# Designing a minibinder against a Bacillus DUF1064 protein

A histidine on an exposed strand marks this site on the target, a DUF1064 domain-containing protein from Bacillus. The starting design, a 91-residue minibinder, lays its second and fourth helices around it. All structures and outcomes here are computational predictions, untested by experiment.

Target sequence: MKSIPTVVEGIQFDSRTEARYYKYLRSKRDVVHIECHPSYTLIPSFTIPSSLTQSGKSKKEAMKFTPDFKVTYADGRIEVIDVKGSKKAINDGFPVRRKLWEFQNQQELIVVIWDKDKRKWIRS

Starting binder: NLKAYEREAERLARRLPDQEQVDFYFKVRREKKGKSREEKQKIVRFMRRVLKRVSKLADEAAKKNPKKKSKVANFKFFLRRLLAALEEQAR

Here is the predicted structure of the unmutated complex.
């Protein structure tokens, strides 16, 4: 059997599920643009006092978040979407980053999982 | 201000941006708001001509640098979607 390629329109995807959702989005007539792997800085880098370093300071790296898609619709709606192969693919850190992103942007981040039994994408 | 739209479209073709073409679409959509159907259709006909030229310029960029072929194909795909949406909203 042929494997489903992970490269679609010159874009590399981490999984077949992500690539399938991209193809689904491109098929929708009301989708006018798709940005893949948009990167957001949730907390910029910063420095704090520290008793644990010789300098007395500790630099903390920025907290970044890269959902899968930013989708623009013809009516002006924008959705930011993260595709998961299953609920088990959601690690402990994801709900924290999702909540911080939603607070920063004052809009929902949509999680999409393929439901094999219903044969459709489930949004949460 | 049709000349401003033409200058912006040519800038987009040189840069092949993702977000900037979306921003350009919303700028045109905003400028059409409140205008008569006839004025909206005039703007869309002008934009169709401009975007046809932008598409040709993007093709020329792909010829000079074949590594840009997929980026140009995606750029043109979404340009056509943006134009189709502008045409629908002007009916």
């Amino acid at each position: 059997m042929k494997s489903i390629p992970t490269v679609v329109e010159g874009i590399q995807f981490d999984s077949r599920t992500e690539a399938r959702y991209y193809k689904y989005l491109r098929s929708k007539r009301d989708v006018v643009h798709i940005e893949c792997h948009p990167s957001y800085t949730l907390i910029p880098s910063f420095t704090i006092p520290s008793s644990l370093t010789q300098s007395g300071k500790s630099k903390k790296e920025a907290m970044k978040f890269t959902p899968d898609f930013k989708v623009t619709y013809a009516d002006g709606r924008i959705e930011v979407i993260d595709v998961k192969g299953s609920k088990k693919a959601i690690n402990d850190g994801f709900p924290v980053r999702r909540k911080l992103w939603e607070f920063q942007n004052q809009q929902e981040l949509i999680v999409v999982i393929w439901d094999k039994d219903k044969r459709k994408w489930i949004r949460s | 201000n049709l000349k401003a739209y033409e200058r912006e479209a040519e800038r987009l073709a040189r840069r092949l941006p993702d977000q900037e073409q979306v921003d350009f679409y919303f700028k045109v959509r905003r400028e059409k708001k409140g205008k008569s159907r006839e004025e909206k259709q005039k703007i869309v006909r002008f934009m169709r001509r401009v975007l046809k030229r932008v598409s040709k310029l993007a093709d020329e960029a792909a010829k000079k640098n074949p590594k840009k072929k997929s980026k140009v194909a995606n750029f043109k795909f979404f340009l056509r979607r943006l134009l189709a949406a502008l045409e629908e909203q002007a009916r």

Each candidate carries binder mutations and is compared with the parent sequence, the best design up to that point.

## E to K at position 60

What does reversing this charge in helix 3 do?

The candidate scores far above the parent sequence and replaces it. Neither side chain steadily touches the target, but the pose shifts. Binder Y25 trades its hydrogen bond to the target's A74 backbone for packing against V32, binder D18 meets the like-charged target E35, and binder N74 loses its bond to target R26. These contacts do not readily explain the gain.

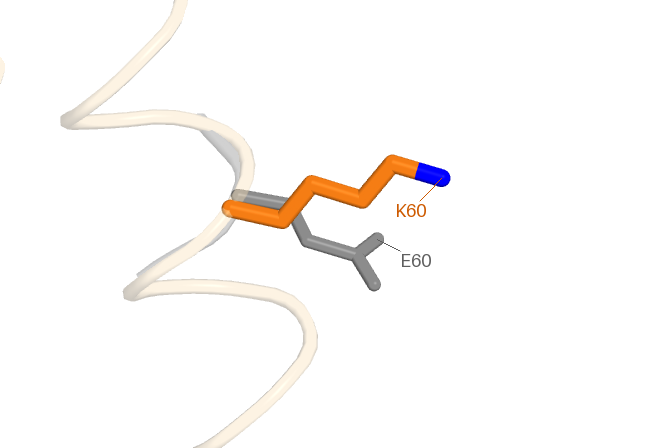
E to K at position 60, with the old binder laid onto the new pose, shows the old side chain in gray and the new in orange, with no target residue (otherwise blue) near enough to draw. In every panel, a dashed line is a polar contact in that particular model; the text follows the consensus of the predictions, so the two can differ.

## P to G at position 17, M to F at position 47

How does a loop glycine fare alongside a phenylalanine in helix 3?

It scores above the parent sequence, and both mutations are carried forward. Binder P17 only grazes target H33, and G17, M47 and F47 make no lasting contact. Elsewhere, binder D18 gains a hydrogen bond to H33, while binder A73 and N74 settle against target I11. The benefit seems indirect and cannot be assigned to either mutation.

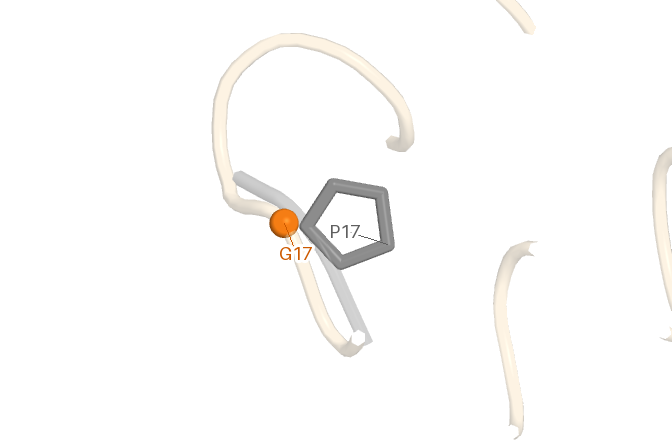
P to G at position 17, with no target residue close enough to draw.

## Y to R at position 25, R to E at position 81

What happens when helix 2 gains an arginine and helix 4 loses one?

This candidate scores far below the parent sequence. Binder Y25 and R81 both rest against target V32, and R81 hydrogen-bonds to the target backbone at R26, K28 and V31. The candidate has no reliable pose. Glutamate cannot donate such bonds, though either mutation could be responsible.

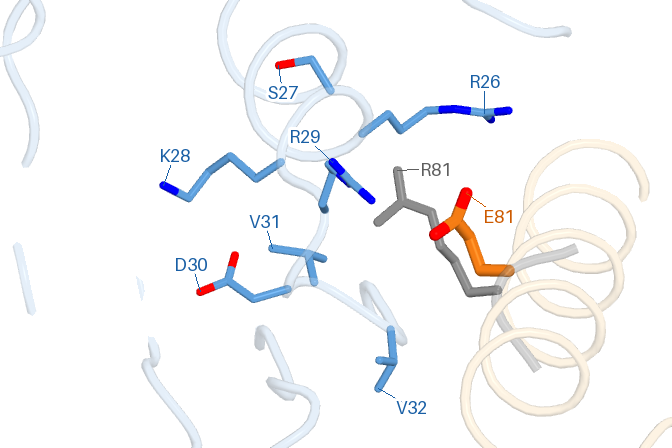
R to E at position 81, laid onto the earlier pose, beside target R26 through V32.

## D to K at position 18, A to R at position 73

Does the site suit more positive charge?

The pair scores below the parent sequence. Binder D18 hydrogen-bonds to target H33 and lies against E35, whereas K18 merely brushes H33. Binder A73 packs against target I11, whereas R73 hardly reaches target E9. The pose shifts, and binder S70 also leaves I11. Lost packing may outweigh any relief of repulsion near E35.

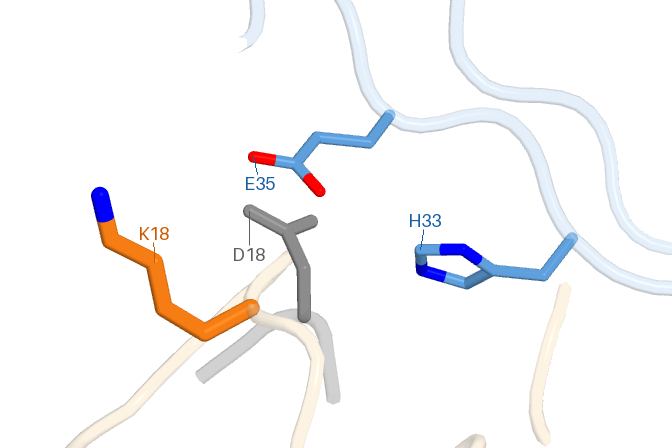
D to K at position 18, with target H33 and E35.

## Y to L at position 25

Can leucine stand in for this helix 2 tyrosine?

Leucine scores far below the parent sequence. Binder Y25 covers target V32, and with L25 the binder cannot be placed confidently. Hydrophobic character alone appears insufficient, so the ring's shape, reach or hydroxyl may matter.

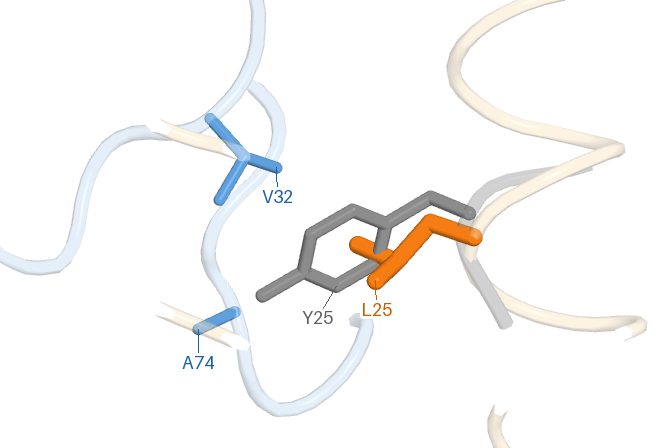
Y to L at position 25, with target V32 and A74.

## V to T at position 22

What follows from exchanging a methyl group for a hydroxyl in helix 2?

The candidate scores far below the parent sequence. Binder V22 nestles against target H33 and T72, while T22 yields no dependable pose. The side chains are similar in size, so the likely cost is burying a polar group.

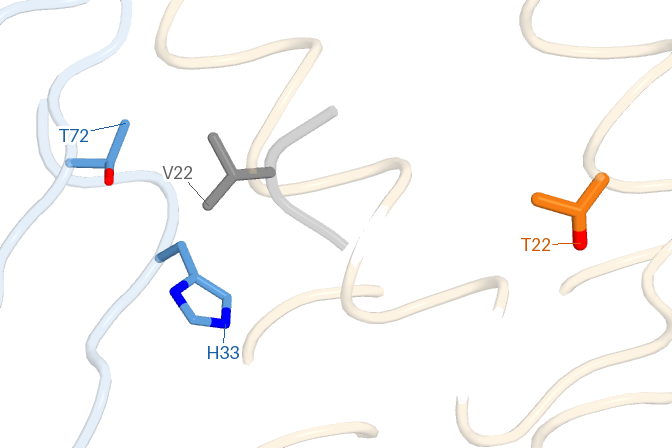
V to T at position 22, laid onto the earlier pose, with target H33 and T72.

## F to L at position 77

How does a smaller hydrophobic residue do in helix 4?

It scores below the parent sequence. Binder F77 spans target R26, V31 and I34, but L77 reaches only R26, and neighboring binder F78 loses touch with target H33. The broad ring probably fills this surface better.

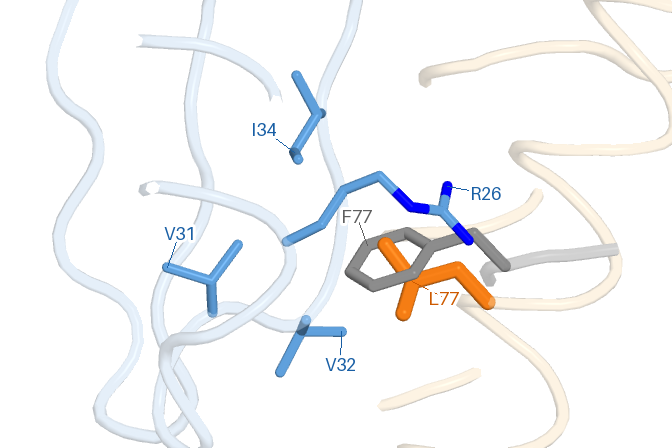
F to L at position 77, among target R26, V31, V32 and I34.

## K to M at position 32, A to Y at position 61

What comes of methionine in helix 2 and tyrosine in helix 3?

The candidate scores about level with the parent sequence, which is retained. Neither position holds a target contact before or after. Binder A73 picks up target E9 as binder N74 leaves target I11, apparently a minor exchange.

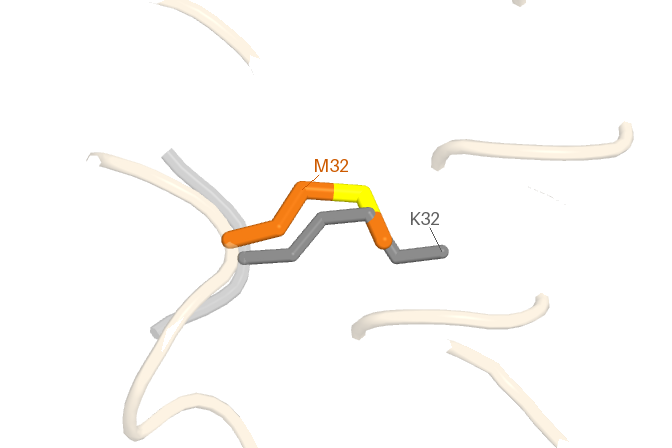
K to M at position 32, with no target residue near enough to show.

## N to D at position 74

Can an acid take the place of this helix 4 amide?

Aspartate scores below the parent sequence. Binder N74 touches target I11 and hydrogen-bonds to target Y22 and the I34 backbone. D74 keeps only the Y22 bond. Asparagine can both donate and accept hydrogen bonds, so losing the donor plausibly breaks the backbone link.

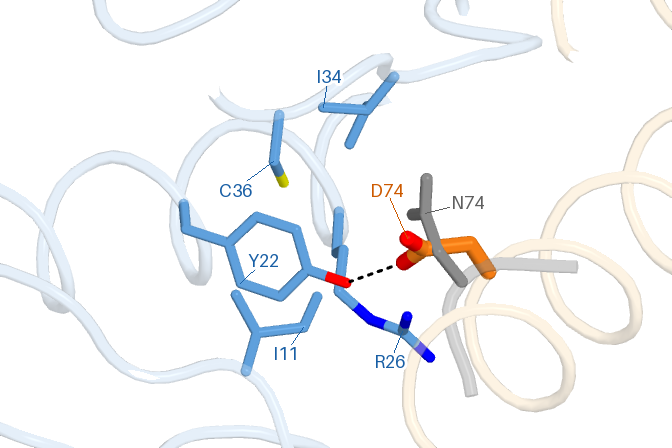
N to D at position 74, with target I11, Y22, R26, I34 and C36.

## Y to M at position 25

Does flexible methionine suit this position?

The mutation scores far below the parent sequence. In place of binder Y25 lying against target V32, there is no trustworthy pose. As with leucine, a nonpolar chain seems unable to reproduce the tyrosine's fit.

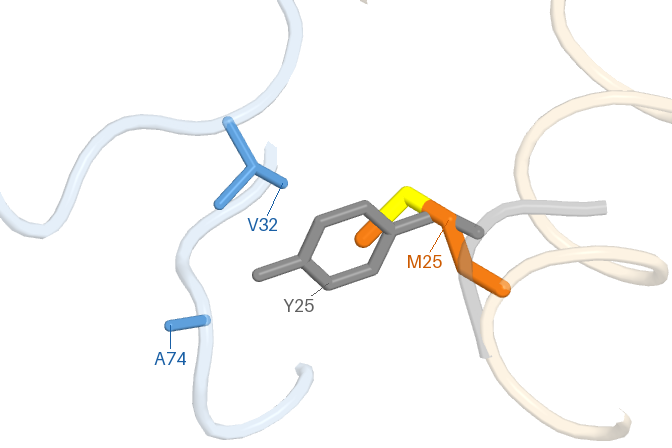
Y to M at position 25, laid onto the earlier pose, with target V32 and A74.

## D to K at position 18, S to M at position 70

How does this lysine fare when paired with methionine in helix 4?

Together they score below the parent sequence. Binder K18 touches target E35 but lacks the hold D18 has on target H33. Binder S70 sits against target I11, while M70 only skims target G10, and binder N74 loses I11 too. Either set of losses could account for the drop.

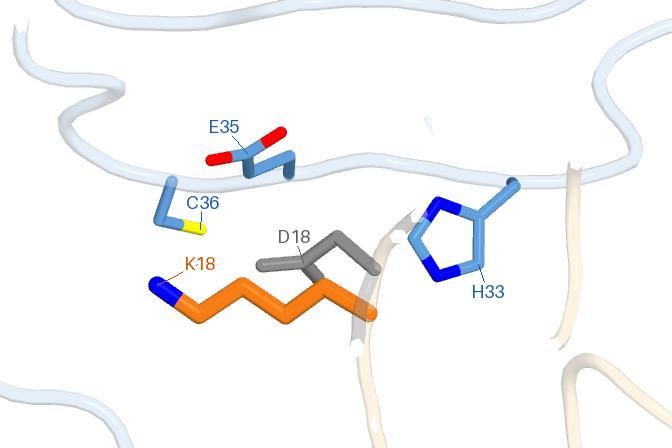
D to K at position 18, with target H33, E35 and C36.

## D to N at position 18, F to D at position 77

What if a negative charge moves from helix 2 to helix 4?

This candidate scores below the parent sequence. Binder N18 still packs against target H33 and E35 without the charge repulsion, but loses the H33 hydrogen bond. Binder D77 forms a salt bridge with target R26 while giving up the ring's contacts with V31 and I34. The bridge apparently does not repay the combined losses.

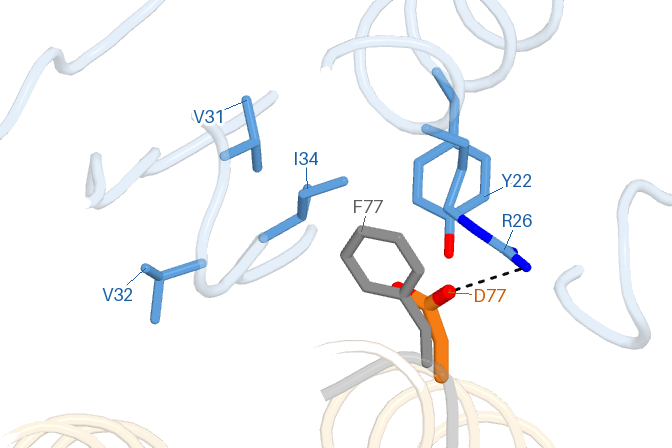
F to D at position 77, with target Y22, R26, V31, V32 and I34.

## R to W at position 29

What does a bulky ring do at this helix 2 position?

Tryptophan scores below the parent sequence. Binder R29 hydrogen-bonds to the target's A74 backbone, whereas W29 finds no steady partner. The pose shifts, and binder Q21 loses its bond to target H33. The long arginine may help hold the helix in place.

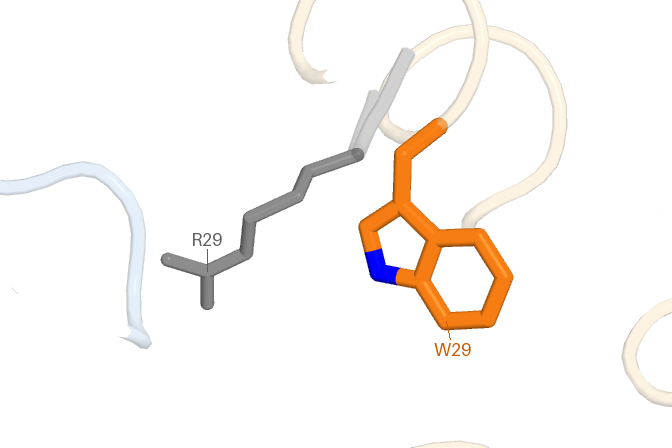
R to W at position 29, with the old binder laid onto the new pose and no target residue close enough to draw.

## D to T at position 18, R to V at position 81

How do short, branched side chains fare here?

They score far below the parent sequence. Binder T18 keeps its packing and hydrogen-bonds to target E35 instead of H33. Binder V81 still touches target V32 but cannot make arginine's bonds to the backbone of R26, K28 and V31. That loss is a likely cause, though neither mutation is tested alone.

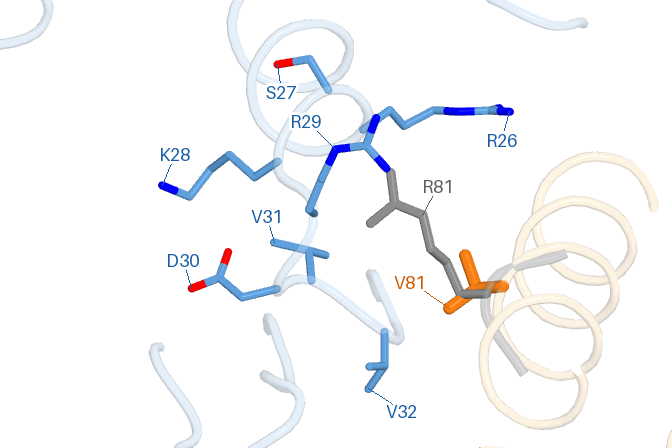
R to V at position 81, beside target R26 through V32.

## Y to F at position 25, F to L at position 78

What results from trimming both aromatic residues?

The candidate scores far below the parent sequence. Binder Y25 and F78 lie against target V32 and H33 respectively, and no convincing pose emerges after the change. The missing hydroxyl, the missing ring at position 78, or both could be responsible.

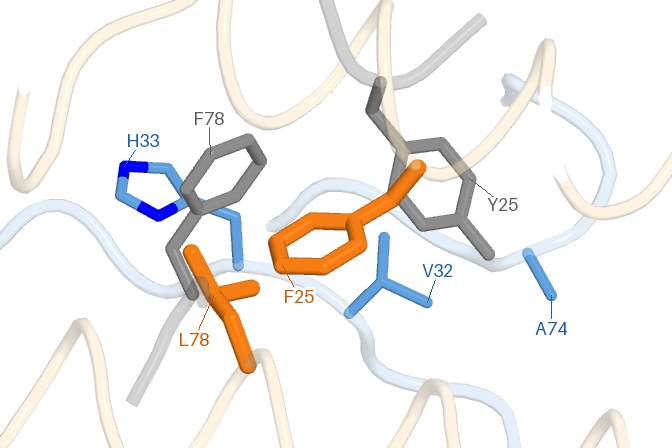
Y to F at position 25 and F to L at position 78, with target V32, H33 and A74.

## F to K at position 26

Can lysine replace this helix 2 ring?

It scores far below the parent sequence. Binder F26 lies across target T72, A74 and G76, and K26 leaves the binder's placement uncertain. A flexible, charged chain probably covers these small residues less well than a flat ring.

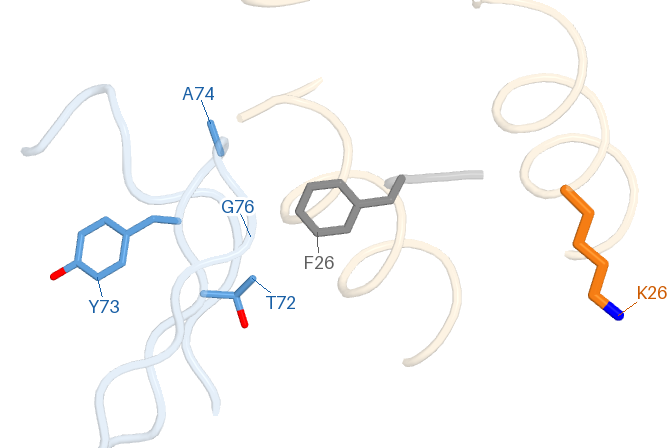
F to K at position 26, laid onto the earlier pose, with target T72, Y73, A74 and G76.

## What the predictions favor

The best design combines E to K at position 60, P to G at position 17 and M to F at position 47. It scores far above the start and has a confidently predicted interface, although none of these residues steadily contacts the target.

Final binder: NLKAYEREAERLARRLGDQEQVDFYFKVRREKKGKSREEKQKIVRFFRRVLKRVSKLADKAAKKNPKKKSKVANFKFFLRRLLAALEEQAR

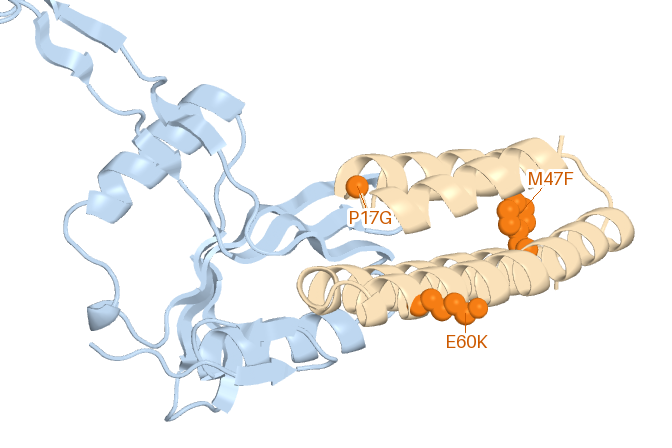
The final complex, with the target pale blue, the binder pale orange and side chains that differ from the start as orange spheres.

On binder helix 2, the predictions favor nonpolar V22 against target H33 and T72, tyrosine at position 25 over target V32, and aromatic F26 across target T72, A74 and G76. Polar residues flank this patch: binder D18 and Q21 hydrogen-bond to target H33, and binder R29 to the target's A74 backbone.

On helix 4, they favor an amide at position 74 for target Y22 and I34, and a broad ring at position 77 for target R26, V31 and I34. Support for the backbone-bonding R81, for aromatic F78, and for small residues at positions 70 and 73 against target I11 comes only from paired mutations, as does that for D18.

The predictions argue against polar replacements at binder positions 22 and 26, leucine or methionine at 25, leucine at 77, and disrupting hydrogen bonds to the target backbone from 29, 74 or 81. They favor preserving close packing and those bonds over adding complementary charges.